Engineering a minibinder against a bacterial B3/B4 domain protein

The surface that this minibinder covers is built from a helix, strand residues and neighbouring loops, and it is rich in arginine. It belongs to a bacterial B3/B4 tRNA-binding domain-containing protein. All structures and changes in binding described here are predictions, not measurements.

Target sequence: MPEHAPILPVIAAEVAALAPGFRALSLTVEAAPIVRPEIAGRAVERACQALARGEPDWAEAHLAAWAEAFRRFGAKPQRTPCSAEALRKRALRDGGLPSIDPVVDLYNAISVQFAIPVGGENLAAYAGPPRLVVADGSETFDTLKNGEALDESPDPGEVVWRDDLGVTCRRWNWRQGVRTRLDASARRMWFILESLPEMPLAALHEAGGLLLDELRLMMPGMRADSRLLCVATESADSV

Starting binder, 73 residues: MKKTLKELIEEGEEMLEKFGGKLMPEENVEDLKSLIEAAKNSETDDEKLAKEFSDFIDEMKELFQFLFGYVFD

Predicted structure:
């Protein structure tokens, strides 16, 4: 079994300045066959019950901190909220989430339960390492409109995830592009759990641990690697 | 597919009628009203205003689709 080179995501120093104390848990997973897809539905149910009880205690403060980070780069969070806020609002209204795919449903459940943005990406579709940067507006972002490919550009000053080809997620964690979405054929998956200091660091590790534990139940034989990214130690310097 | 300010006003007024005071957060209602007023007072096709208004419309449609399953068209 060949071992793929580890993915080393980069967080740009400009992002750290916009959101002091930002850190992320980067999970790389080599998938195995899904044998227990029902784990995802149980996770969604558990997350929605915790949400209905008003958990976790820090959720409101953490989501408010995300809204402020969005305002700092020029977004309007009441129009384009962080992914965790959007999911929690929908889950609270519906008492559930629509089912998309067991892996997606699972990491969305973690996002709801811990009030934390969680993204999932198909690493095979990436060109070079994931990078969280401030966009200049010249970049491309692939999307679909009425089934047709369409390229957009981010706003100048917008925080985006990107690879060598272009933007993979607009407005930090608001909207994922099409090219790098997980689908049923994905073999190498990348999950990113994104946290501000209003969420306890121990809770970030708990969220990542629960995601990995339940992925392993769902996919016995999967392999995983976990890495905490702390912005001050991961700065990109001049070449 | 750039929309004219006239088309954007029409779309914005429809959105305000359907969702204003119901599903649309109050800050977004205020922003939409301001965009409509600015577009009505514009002498010509202001490209910056048209982009801002169009972006607002698209963002609200996406939010409503995500939160409520609403389909526009």
């Amino acid at each position: 079994m060949p071992e793929h080179a580890p993915i080393l995501p980069v967080i740009a120093a400009e992002v750290a300045a916009l959101a002091p104390g930002f850190r992320a848990l980067s999970l790389t997973v080599e998938a195995a066959p899904i044998v227990r897809p029902e784990i995802a539905g149980r996770a969604v149910e558990r997350a929605c019950q915790a949400l209905a009880r008003g958990e976790p205690d820090w959720a409101e403060a953490h989501l408010a901190a995300w809204a402020e980070a969005f305002r700092r780069f020029g977004a309007k969070p009441q129009r384009t909220p962080c992914s965790a806020e959007a999911l929690r609002k929908r889950a609270l209204r519906d008492g559930g989430l629509p089912s998309i795919d067991p892996v997606v449903d699972l990491y969305n459940a973690i996002s709801v339960q811990f009030a934390i943005p969680v993204g999932g990406e198909n690493l095979a579709a990436y060109a070079g390492p994931p990078r969280l940067v401030v966009a200049d507006g010249s970049e491309t972002f692939d999307t679909l409109k009425n089934g047709e490919a369409l390229d957009e550009s981010p706003d100048p000053g917008e925080v985006v995830w990107r690879d060598d080809l272009g933007v993979t997620c607009r407005r930090w964690n608001w909207r994922q592009g099409v090219r790098t979405r997980l689908d049923a054929s994905a073999r190498r998956m990348w999950f990113i759990l994104e946290s501000l200091p209003e969420m306890p660091l121990a809770a970030l590790h708990e969220a990542g641990g629960l995601l990995l534990d339940e992925l392993r139940l769902m996919m016995p034989g999967m392999r995983a690697d976990s890495r905490l990214l702390c912005v001050a130690t991961e700065s990109a310097d001049s070449v | 597919m750039k929309k004219t300010l006239k088309e954007l006003i029409e779309e914005g007024e429809e959105m305000l009628e359907k969702f204003g005071g119901k599903l649309m957060p109050e800050e977004n209602v205020e922003d939409l009203k301001s965009l409509i007023e600015a577009a009505k007072n514009s002498e010509t096709d202001d490209e910056k205003l048209a982009k801002e208004f169009s972006d607002f419309i698209d963002e609200m449609k996406e939010l409503f689709q995500f939160l409520f399953g609403y389909v526009f068209d």

The binder presents mainly its third helix to the target, assisted by its second. Each candidate is compared with the parent sequence, the best design so far, and its replacements are carried forward only if it improves on that parent.

1. With lysine in place of Glu14, glutamine in place of Glu27 and aspartate in place of Glu59, the target is predicted to be bound worse than by the parent sequence. No reliable binding geometry emerges. Binder Glu59, on helix 3, originally forms salt bridges with target Arg79 and Arg171, which the shorter aspartate may struggle to reach, although the other replacements could also contribute.

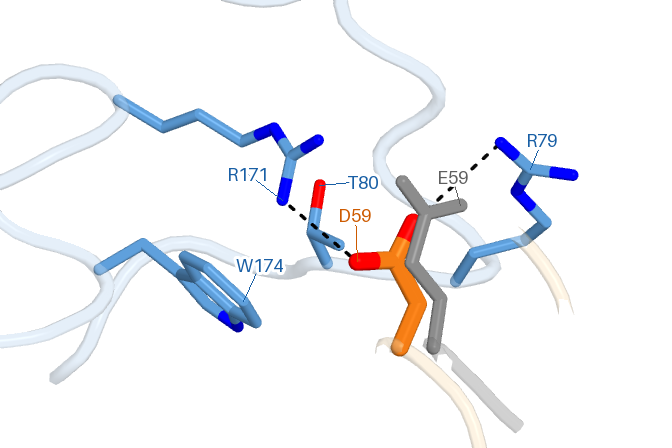
Aspartate (new, orange) in place of binder Glu59 (old, gray), with target Arg79, Thr80, Arg171 and Trp174 in blue. The close-ups each come from a single predicted structure, whose polar contacts are dashed; some don't hold up in repeat predictions, and the text doesn't count them.

2. The candidate with aspartate in place of Gly69 is modelled to engage the target more strongly. The glycine, in the loop after helix 3, only grazes target Arg93, whereas aspartate forms a salt bridge with target Arg90, a likely source of the gain. Elsewhere, binder Asp31 pairs with target Arg79, while binder Leu63 and Leu67 lose some packing. This becomes the parent sequence.

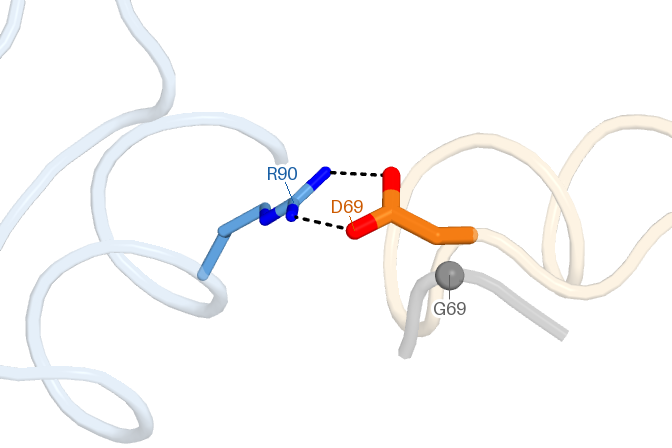
Aspartate in place of binder Gly69, with target Arg90.

3. For glutamine in place of Glu62, predicted binding persists about unchanged. On helix 3, the glutamate's salt bridge to target Arg175 becomes a hydrogen bond, and packing against target Trp174 survives. A neutral polar group apparently suffices, but the parent keeps Glu62.

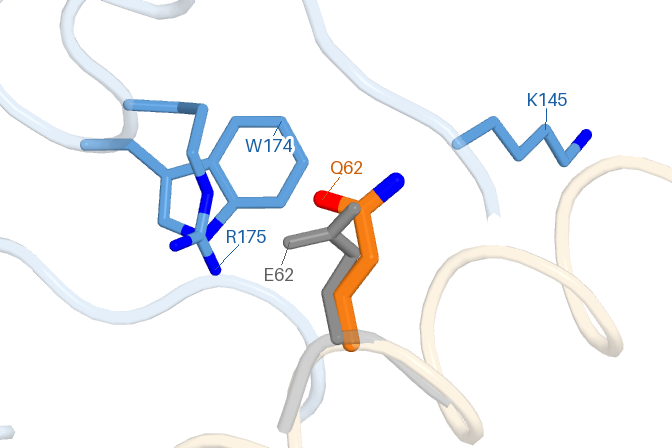
Glutamine in place of binder Glu62, with target Lys145, Trp174 and Arg175.

4. With lysine in place of Phe56 and leucine in place of Phe68, the target is expected to be bound far worse. In the parent, these helix 3 rings rest against target Arg79 and Arg93, respectively. The candidate cannot be placed with confidence; repulsion between lysine and arginine is one plausible cause.

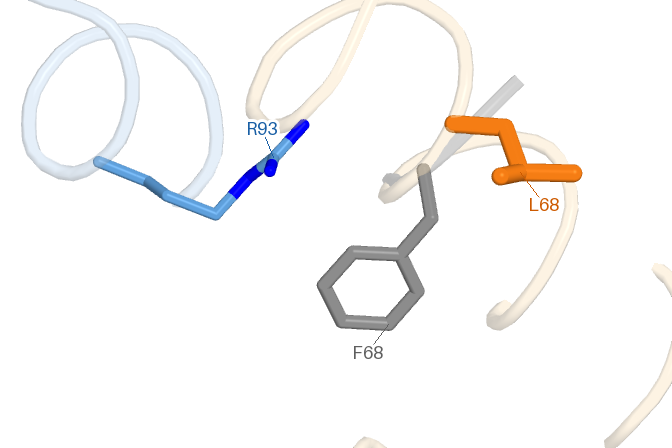
Leucine in place of binder Phe68, overlaid on the parent's pose beside target Arg93.

5. The candidate with glutamate in place of Asp31 and lysine in place of Glu59 is predicted to engage the target far less strongly, and its position is uncertain. Binder residue 31 stays acidic, so suspicion falls on residue 59, where a positive charge would face target Arg79 and Arg171.

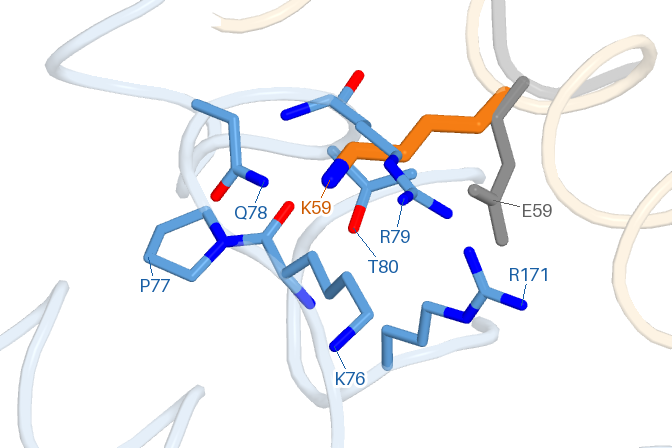
Lysine in place of binder Glu59, overlaid on the parent's pose near target Arg79, Thr80 and Arg171.

6. For aspartate in place of Glu59, isoleucine in place of Phe64 and glycine in place of Asp69, computed binding deteriorates sharply. No dependable complex is found. Glycine cannot keep the salt bridge to target Arg90, and the acid facing target Arg79 is shortened again. Binder Phe64 has no lasting target contact, and its share is unknown.

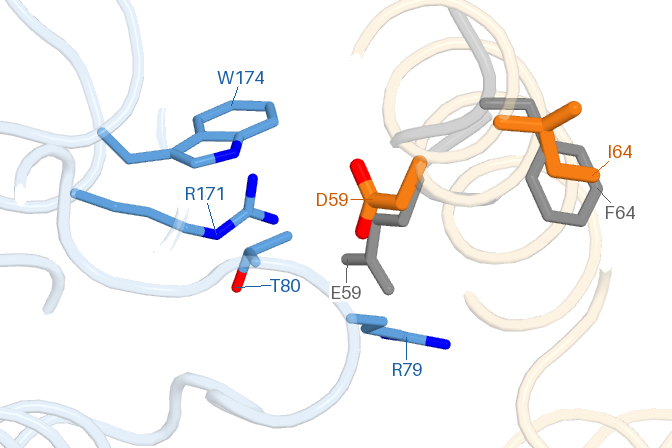
Aspartate and isoleucine in place of binder Glu59 and Phe64, with target Arg79, Thr80, Arg171 and Trp174.

7. With glutamate in place of both Asp31 and Phe56, the target is predicted to be bound far worse, in no well-defined orientation. Both original residues contact target Arg79. An extra acid might seem to suit arginine, but it probably cannot substitute for the flat packing surface of a ring.

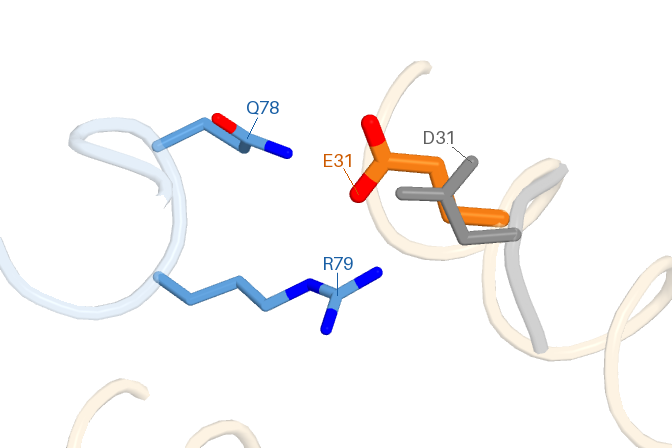
Glutamate in place of binder Asp31, overlaid on the parent's pose beside target Gln78 and Arg79.

8. The candidate with tryptophan in place of Phe56 is modelled to engage the target less strongly. Tryptophan still lies against target Arg79, now joined by binder Leu63, but binder Asn28 loses its hydrogen bond to the backbone of target Gln78. The larger ring may disturb the fit of helix 2.

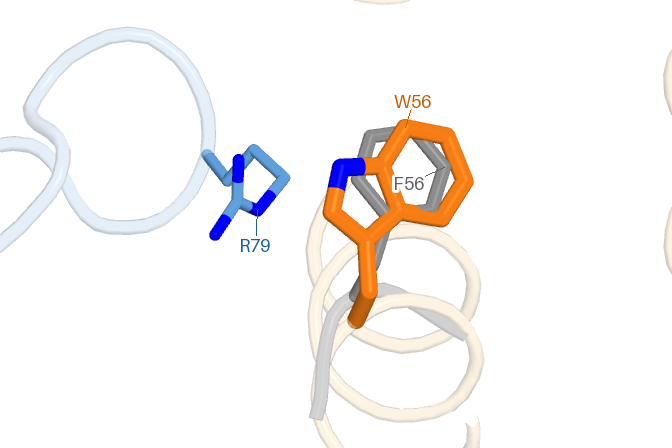
Tryptophan in place of binder Phe56, with target Arg79.

9. For alanine in place of Phe19, predicted binding stays about the same. Neither side chain at this helix 1 position makes sustained contact with the target, which probably explains the indifference. Phe19 is retained.

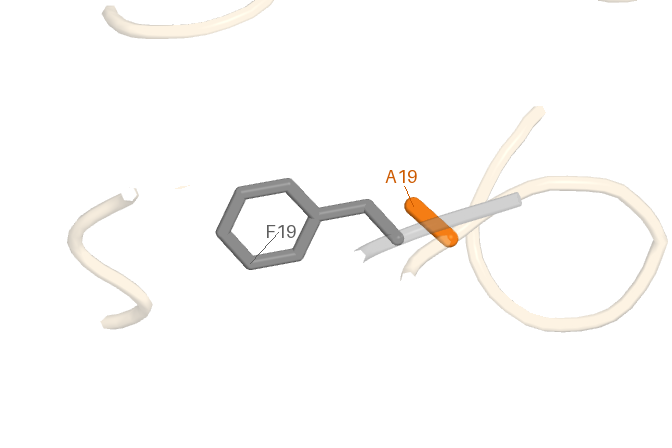
Alanine in place of binder Phe19, with no target residue close enough to draw.

10. With lysine in place of Glu27, the target is expected to be bound far worse. The glutamate, on helix 2, packs against target Gln78, while the lysine candidate has no trustworthy placement. That contact alone does not explain so large a loss, but a positive charge may be repelled by this basic surface.

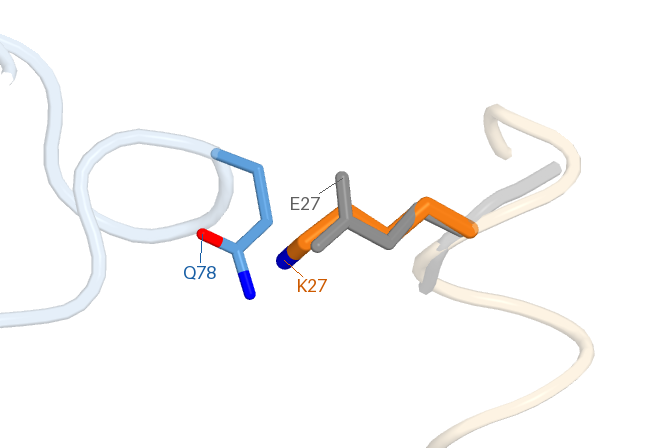
Lysine in place of binder Glu27, overlaid on the parent's pose beside target Gln78.

11. The candidate with tyrosine in place of Leu63 and alanine in place of Leu67 is predicted to engage the target far less strongly, without a settled geometry. These helix 3 leucines lie against target Pro81 and Arg90, respectively. Tyrosine may crowd the proline, alanine may leave a gap, or both.

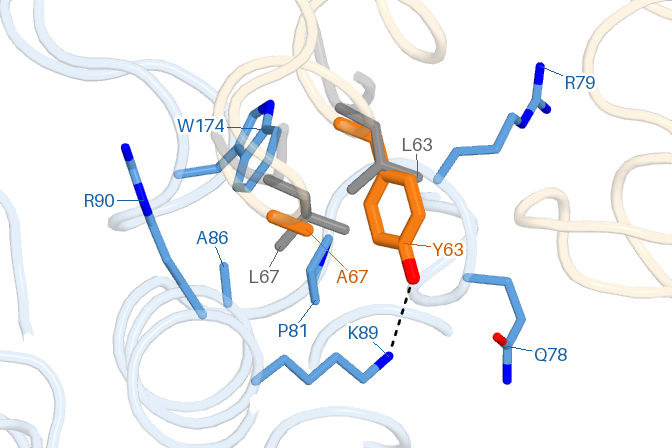
Tyrosine and alanine in place of binder Leu63 and Leu67, near target Pro81, Ala86 and Arg90.

12. For glutamate in place of Asp31 and methionine in place of Leu67, computed binding improves. Glu31, on helix 2, keeps the salt bridge to target Arg79. Flexible methionine extends the packing from target Arg90 to Ala86 and Lys89 and adds a backbone hydrogen bond to Arg90. Binder Glu62 gains contacts with target Arg171 and Trp174, and binder Phe66 with Trp174, although Leu63 leaves target Pro81. A closer fit to the target helix seems likely, but neither replacement is isolated. Both enter the parent sequence.

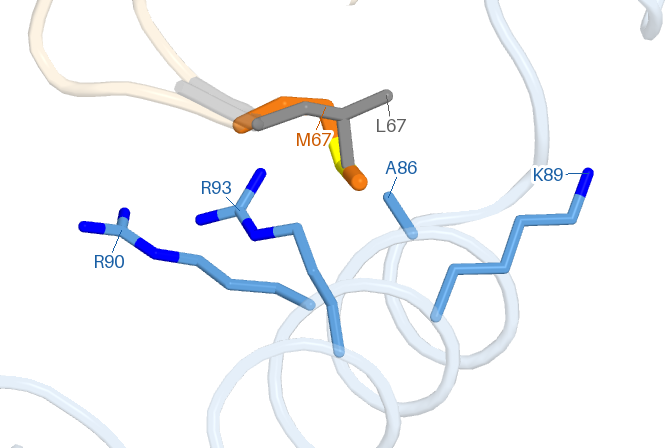
Methionine in place of binder Leu67, with target Ala86, Lys89, Arg90 and Arg93.

13. With histidine in place of Glu31, isoleucine in place of Phe66 and tryptophan in place of Met67, the target is predicted to be bound far worse. The arrangement of the complex is unresolved. The candidate removes an acid from beside target Arg79 and reshapes the side chains covering target Ala86; any of these changes could be responsible.

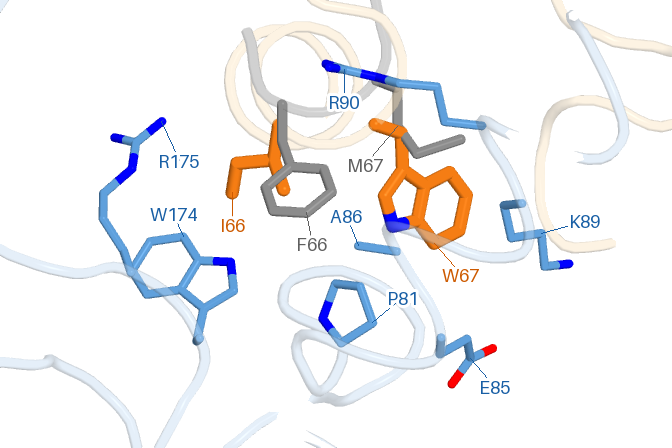
Isoleucine and tryptophan in place of binder Phe66 and Met67, near target Ala86, Lys89, Arg90 and Trp174.

14. The candidate with threonine in place of Phe56 and isoleucine in place of Phe66 is modelled to engage the target far less strongly. Threonine still touches target Arg79, and isoleucine target Trp174, but the packing of Phe66 against target Ala86 and Leu87 disappears. Lost packing may outweigh a new salt bridge from binder Asp58 to target Lys145.

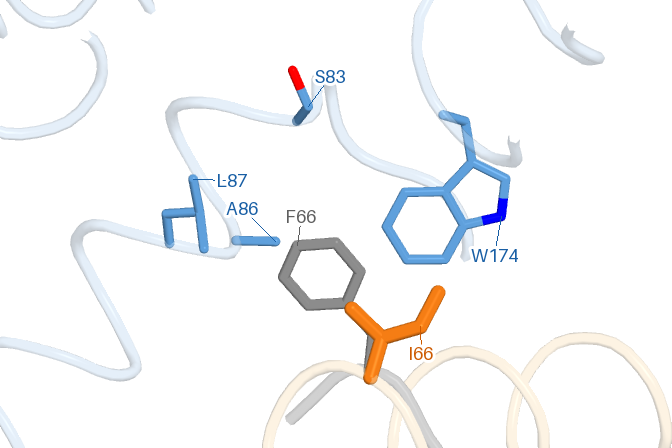
Isoleucine in place of binder Phe66, with target Ser83, Ala86, Leu87 and Trp174.

15. For glutamine in place of both Glu62 and Phe68, with glutamate in place of Phe66, predicted binding deteriorates greatly. No credible placement results. Since Gln62 alone is tolerated in candidate 3, the likelier cause is the loss of the rings covering target Ala86, Leu87, Trp174 and Arg93.

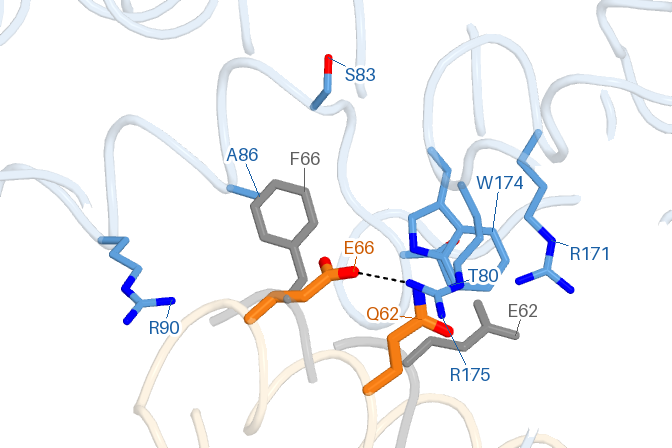
Glutamine and glutamate in place of binder Glu62 and Phe66, near target Ala86, Trp174 and Arg175.

16. With tyrosine in place of Phe56 and histidine in place of Phe66, the target is expected to be bound far worse. Tyrosine stays against target Arg79, but binder Met60 loses that contact. Histidine hydrogen-bonds to the backbone of target Trp174 yet leaves target Ala86 and Leu87. This suggests that a more polar ring is unsuitable at one or both positions.

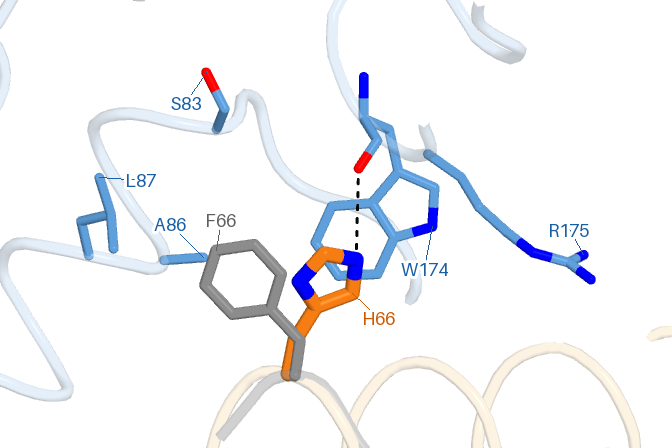
Histidine in place of binder Phe66, near target Ala86, Leu87 and Trp174.

17. The candidate with serine in place of Asp55 is predicted to engage the target about as strongly as the parent. Either residue, on helix 3, merely brushes target Arg79, so little seems to be at stake. Asp55 stays.

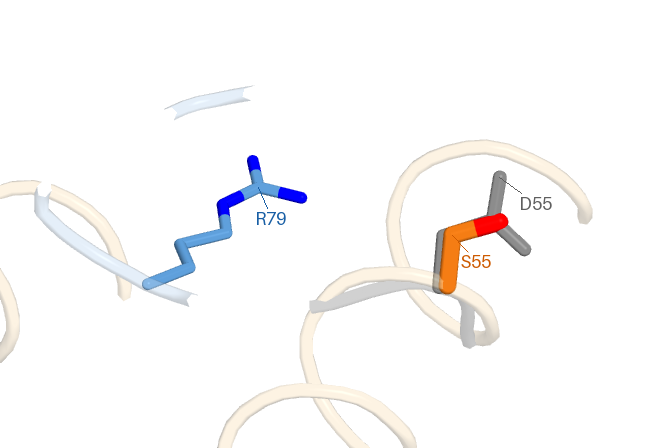
Serine in place of binder Asp55, with target Arg79.

18. For glutamine in place of Glu27, valine in place of Ala50 and tyrosine in place of Phe68, computed binding improves. Gln27 packs against target Gln78 without the hydrogen bond that glutamate makes in this parent. Tyr68 preserves the packing against target Arg93, and binder position 50, on helix 3, still has no persistent contact. These contacts do not explain the gain. All three replacements are kept.

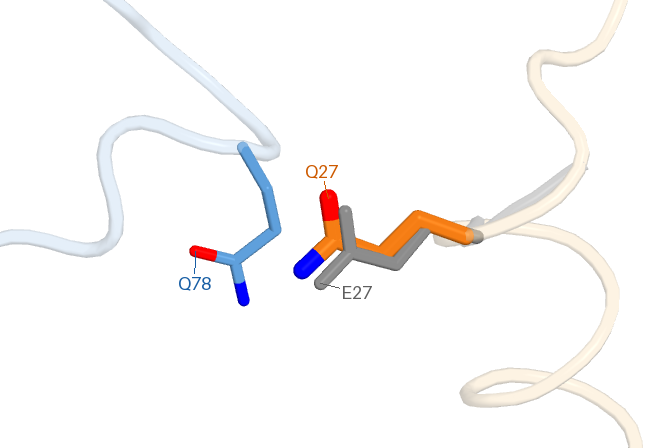
Glutamine in place of binder Glu27, with target Gln78.

Candidate 18 is the best design overall and is predicted to bind far better than the start. It carries Gln27, Glu31, Val50, Met67, Tyr68 and Asp69.

Final sequence: MKKTLKELIEEGEEMLEKFGGKLMPEQNVEELKSLIEAAKNSETDDEKLVKEFSDFIDEMKELFQFMYDYVFD

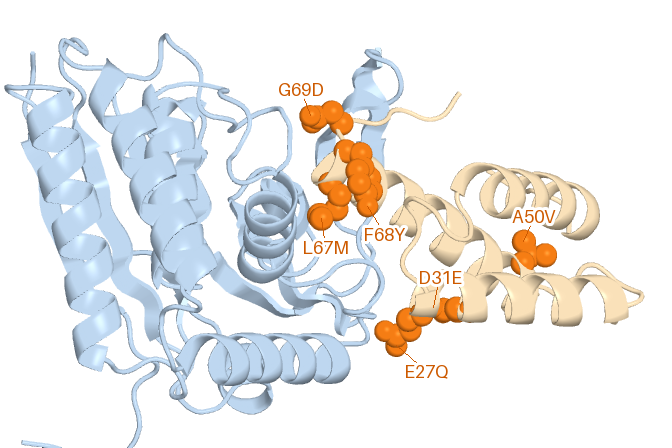
The final complex, with the target pale blue, the binder pale orange and side chains that differ from the start as orange spheres.

The predictions favor a binder that meets this target's arginines with both acids and packing surfaces. Target Arg79 takes acids at binder positions 31 and 59, together with binder Phe56 and Met60. Along the target helix, the preferred binder residues are nonpolar Phe66, flexible Met67, an aromatic ring at 68 and an acid at 69 for target Arg90. Binder position 62 accepts glutamate or glutamine beside target Trp174 and Arg175, while polar residues at binder positions 27 and 28 meet target Gln78.

The predictions most directly disfavor lysine at binder position 27 and tryptophan at 56. With less certainty, because the replacements come in groups, they also argue against shortening Glu59 or reversing its charge, and against polar or beta-branched residues at 56 and 66.